Engineer: The target is biotinylated protein TB7.3 from Mycobacterium tuberculosis: AEDVRAEIVASVLEVVVNEGDQIDKGDVVVLLESMKMEIPVLAEAAGTVSKVAVSVGDVIQAGDLIAVIS

The starting binder is a nanobody: QLQLVESGGGLVQPGGSLRLSCEASGFLSPGSIIGWYRQAPGKQRELVAFILTGVFIKYADSVKGRFTISRDNAKNTVYLQMNSLRPEDTAIYYCAKLEWDYELGSPGGSDYWGKGTPVTVSS

The two are predicted to dock like this:
Amino acid sequence: AEDVRAEIVASVLEVVVNEGDQIDKGDVVVLLESMKMEIPVLAEAAGTVSKVAVSVGDVIQAGDLIAVIS
Amino acid sequence: QLQLVESGGGLVQPGGSLRLSCEASGFLSPGSIIGWYRQAPGKQRELVAFILTGVFIKYADSVKGRFTISRDNAKNTVYLQMNSLRPEDTAIYYCAKLEWDYELGSPGGSDYWGKGTPVTVSS
Repeated sequence: AEDVRAEIVASVLEVVVNEGDQIDKGDVVVLLESMKMEIPVLAEAAGTVSKVAVSVGDVIQAGDLIAVIS
Repeated sequence: QLQLVESGGGLVQPGGSLRLSCEASGFLSPGSIIGWYRQAPGKQRELVAFILTGVFIKYADSVKGRFTISRDNAKNTVYLQMNSLRPEDTAIYYCAKLEWDYELGSPGGSDYWGKGTPVTVSS
């Protein structure tokens, strides 16, 4: 399983995946905004999205859980 | 192995429209980064557009305002709507799954290419 976590303070612009989705390594999980830059967060391993912990409009901190891929 | 198959090319007059399809052989994850490239005779393959998310889409300057990339996840298909076509749009068009390059802030390239779909814009 992979915990996908924020690496910086950001707001969530788009949540690309839903629970139950299949995803491959390198696929986009969410789109974040930090300092007016759009930053995609990618899966580091293939699997099924078992949890989505964020919603569009959330402000998240480094270390916050974004999604779990099992 | 996921394969992408391009279709929808053909002969069209200047000012005309075509819609290209990029259909995956299996499940295309909603997080897949898909781009369209084209290669005219004697030229290098160039990126035309890519779709990273529903709100993160980029186009080459030469096609902005004329081409639209879109995604239909239920059909495992990415489209390129090409309007106001010009003779210089003549090329073989390819779609590809891309890898994101954080240093570039853009796609870094692809290891997977289909046969392409030829587009000819001529009177």

Analyst: Every structure and effect on binding here comes from a prediction model, not a laboratory test.

Engineer: After I33H+V55K+F56I, numbered sequentially along the chain, does the nanobody bind more or less avidly?

Analyst: Far less avidly, by prediction. In the parent sequence, I33 rests on target V28, V55 on target E14, and F56 on target L31 and E38. The candidate has no reliable pose, so blame cannot be apportioned.

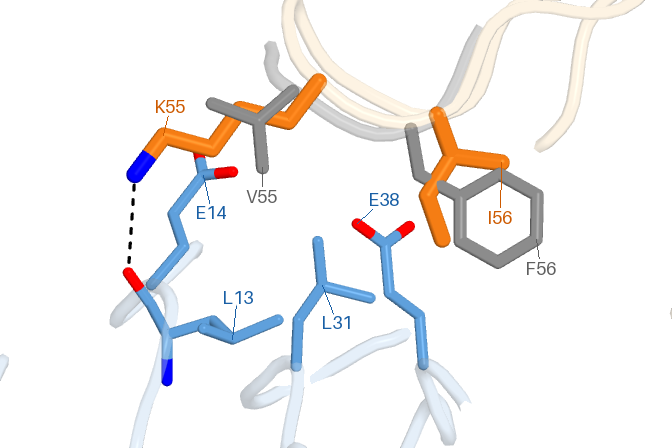
V55K and F56I near target L13, E14, L31 and E38, with old side chains gray, new ones orange and target residues blue. Each close-up shows one of several predicted models, with close polar atoms joined by dashes; the text counts only contacts that most of the models share.

Engineer: Does P30H+I33Y give better affinity than the parent sequence has?

Analyst: No, poorer predicted affinity. H30 hydrogen-bonds to target D21, where proline only packed, and Y33 still meets target V28. However, the backbone of binder G54 and V55 loses its hydrogen bonds to target E14. Perhaps the bulkier side chains displace the neighbouring CDR2 loop.

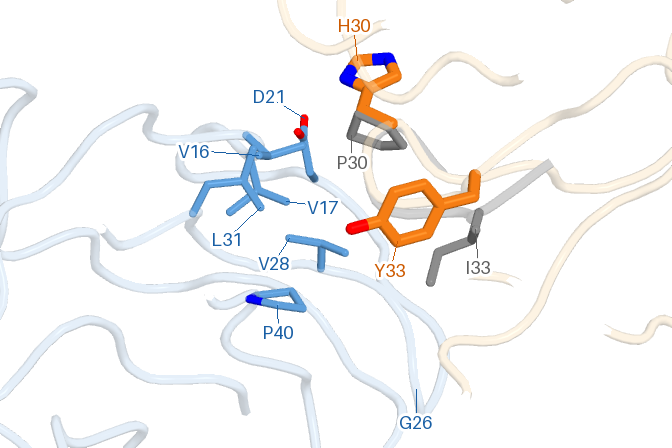
P30H and I33Y with target V16, D21, V28 and P40.

Engineer: If we make S32N+T53S, do we lose affinity?

Analyst: Yes, predicted affinity falls. N32 gains a hydrogen bond to target D27, but binder S29 loses its own. S53 still bonds to target E14, yet no longer packs against it or target V16, which suggests that threonine's methyl group is useful.

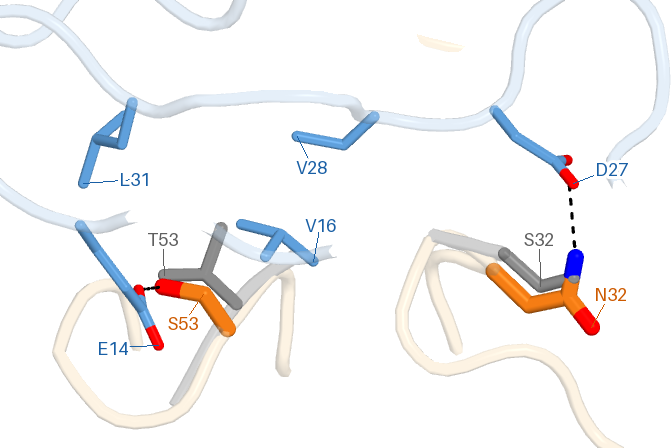
T53S and S32N with target E14, V16 and D27.

Engineer: Should F27H+G31K+L52E bind worse than the parent sequence?

Analyst: Yes, it is predicted to be far worse, with no dependable pose. Originally, F27 lies against target Q22, G31 makes a backbone-to-backbone hydrogen bond with target V28, and L52 covers target V28 and P40. Charged groups plausibly suit that nonpolar patch badly.

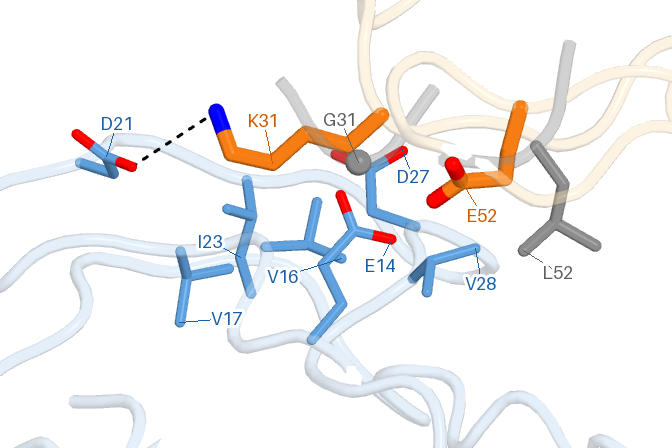
G31K and L52E with target V16, I23, D27 and V28.

Engineer: After G54K+V55N+W100L, is binding more or less avid?

Analyst: Less avid, the model suggests. N55 hydrogen-bonds to target E14, but K54 gives up glycine's backbone bond there. L100 touches target L42, whereas tryptophan sat on target P40, which also loses its packing with binder L52 and hydrogen bond with binder Y102. Either region could account for the decline.

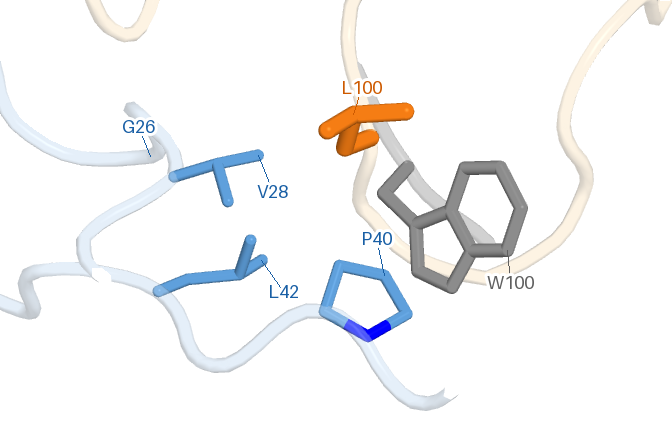
W100L with target G26, V28, P40 and L42.

Engineer: Does G31V+S32N+G54R improve on the parent sequence's affinity?

Analyst: No, computed affinity is much poorer, and the candidate cannot be placed reliably. S32 only grazed target D27, but G31 and G54 made backbone bonds to target V28 and E14, respectively. Those close approaches may depend on glycine's small size and flexibility.

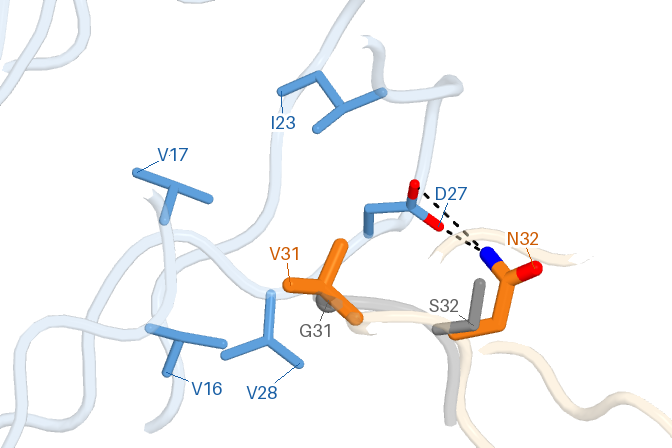
G31V and S32N with target I23, D27 and V28.

Engineer: Does F27Q+G31K+T53I cost us affinity?

Analyst: Yes, predicted affinity falls steeply. The edits remove the ring lying on target Q22, put a long side chain beside target V28, and delete a hydroxyl suited to bonding target E14. Without a trustworthy pose, all remain suspects.

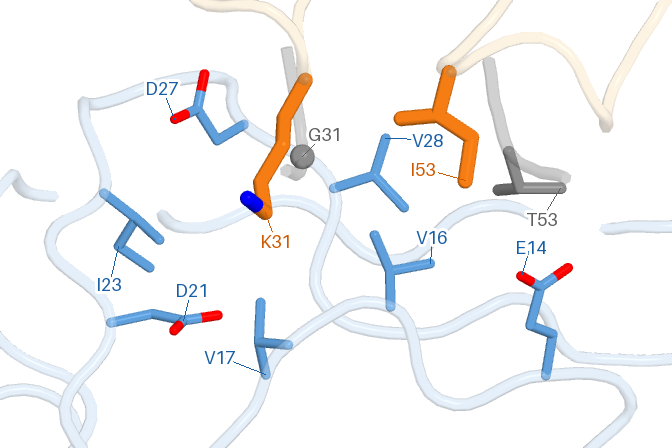
G31K and T53I with target E14, V16, D27 and V28.

Engineer: For deciding what to keep, should S32A+V55R bind worse than the parent sequence?

Analyst: No, it is expected to bind better, and it becomes the parent sequence. A32, like serine, hardly reaches target D27. R55 keeps the packing and backbone bond with target E14 and extends to target L13, although binder P30 eases off target D21. Arginine's reach and positive charge may suit this acidic edge, but no salt bridge appears for it, and neither edit is tested alone.

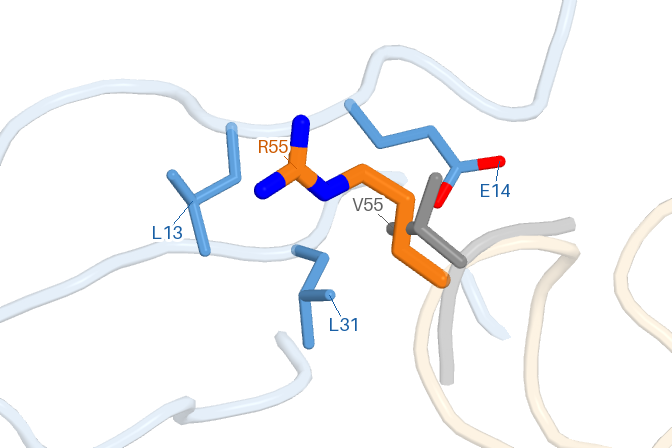
V55R with target L13, E14 and L31.

Engineer: Does G31A+R55L give better affinity than this new parent sequence?

Analyst: No, far poorer predicted affinity. L55 retains arginine's contacts, and A31 keeps the backbone bond to target V28. But A31 now presses on target D27, which loses its salt bridge to binder K97. That and the lost charge at binder position 55 may contribute, though the contacts hardly explain so large a drop.

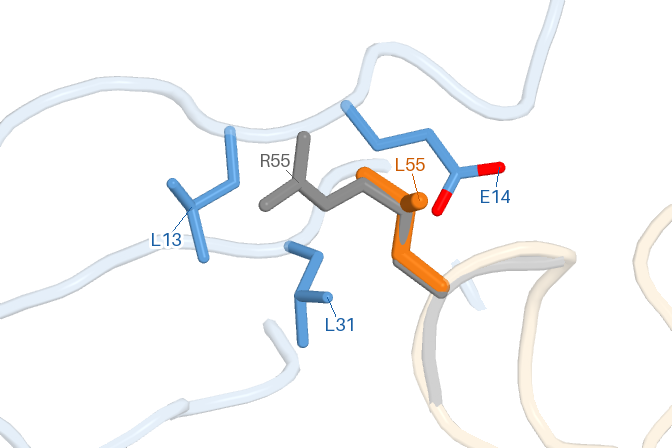
R55L with target L13, E14 and L31.

Engineer: Does L52W+T53M raise affinity?

Analyst: No, modelled affinity is much poorer, and no convincing pose emerges. L52 fitted against target V28 and P40, while T53 bonded to target E14 and touched target V16. Both replacements are larger and methionine has no hydroxyl, so crowding and a lost bond are plausible causes.

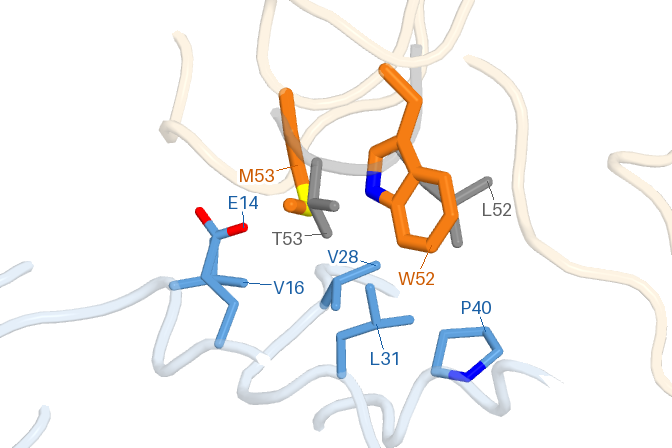
L52W and T53M with target E14, V16, V28 and P40.

Engineer: If we make P30K+E99Q+G108V, do we lose affinity?

Analyst: No, we gain predicted affinity, and all three edits carry forward. P30 only skimmed the target, whereas K30 packs against target D21 and forms a salt bridge with it. Binder positions 99 and 108 make no lasting contact before or after. The bridge is the likeliest explanation, though removing a negative charge could also help against this acidic surface.

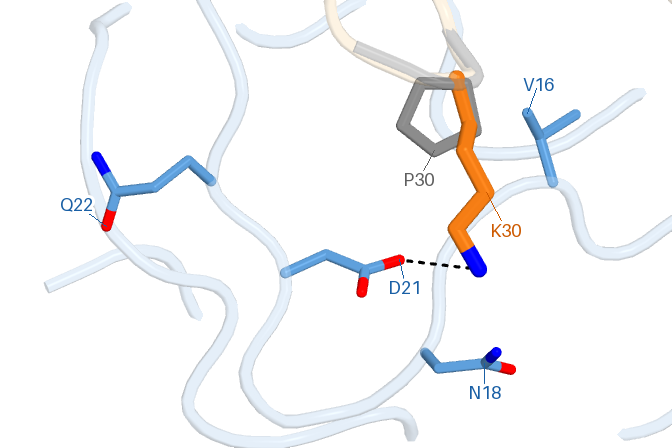
P30K with target V16, N18, D21 and Q22.

Engineer: Should the E103A+P107V candidate bind worse than the parent sequence?

Analyst: No, it is predicted to bind slightly better, so both edits stay. Neither position steadily touches the target in either version, so contacts do not explain the gain. Reduced charge repulsion is one possibility.

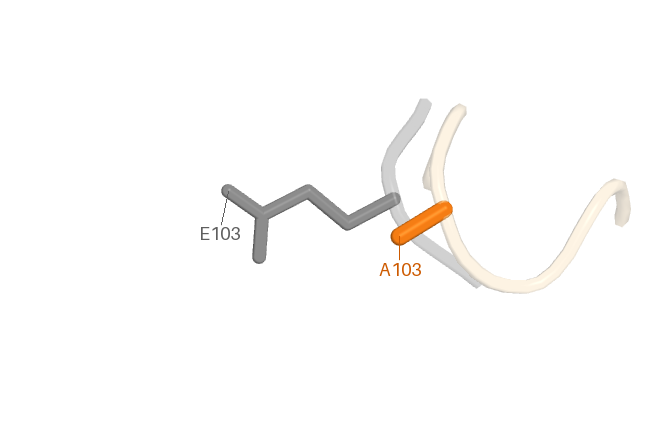
E103A, with no target residue close enough to draw.

Engineer: After K30N+Y102L, does the nanobody bind more or less avidly?

Analyst: Less avidly, according to the prediction. N30 loses the salt bridge to target D21. L102 keeps neither tyrosine's hydrogen bond to the backbone of target P40 nor its packing against target P40 and L42. Both losses may matter.

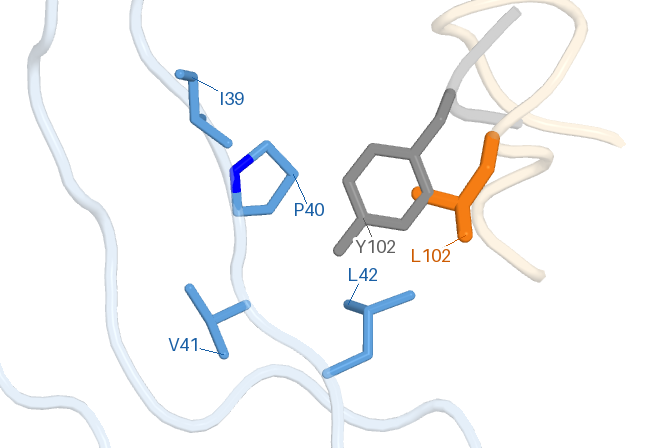
Y102L with target I39, P40, V41 and L42.

Engineer: Does G31A+S110L give better affinity than the parent sequence?

Analyst: No, poorer computed affinity. Binder position 110 has no stable contact either way. A31 again keeps its backbone bond and leans on target D27, while binder L52 leaves target P40 and binder G54 loses its bond to target E14. Even a methyl group here may shift the fit.

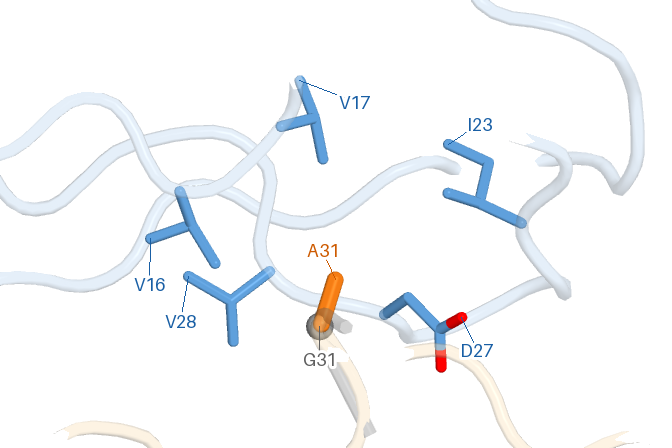
G31A with target V16, I23, D27 and V28.

Engineer: Which design is best overall?

Analyst: The one carrying P30K+S32A+V55R+E99Q+E103A+P107V+G108V. It is predicted to bind far better than the start, with a confidently modelled interface: QLQLVESGGGLVQPGGSLRLSCEASGFLSKGAIIGWYRQAPGKQRELVAFILTGRFIKYADSVKGRFTISRDNAKNTVYLQMNSLRPEDTAIYYCAKLQWDYALGSVVGSDYWGKGTPVTVSS

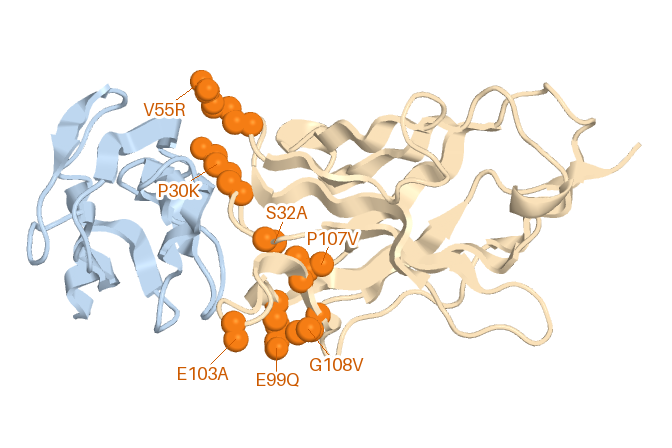
The final complex, with the target pale blue, the binder pale orange and side chains that differ from the start as orange spheres.

Engineer: What does this target want from a binder?

Analyst: The predictions favor nonpolar and aromatic side chains over target V28, L31, P40 and L42, supplied by binder I33, L52, F56, W100 and Y102, with binder F27 against target Q22 and D24. They also favor positive charge near the target's acids: binder K30 at target D21, binder K97 at target D24 and D27, and perhaps binder R55 beside target E14. Hydrogen bonds tie binder positions 53 to 55 to target E14, binder S29 to target D27, and binder G31 and Y102 to the target backbone.

They argue against replacing binder G31, T53 or G54, putting charge or bulk at binder position 52, or removing the interface aromatics. Those edits always came with others, so each warning is an inference. The most consistent is to keep glycine at binder position 31, since every candidate with a side chain there is predicted to bind worse.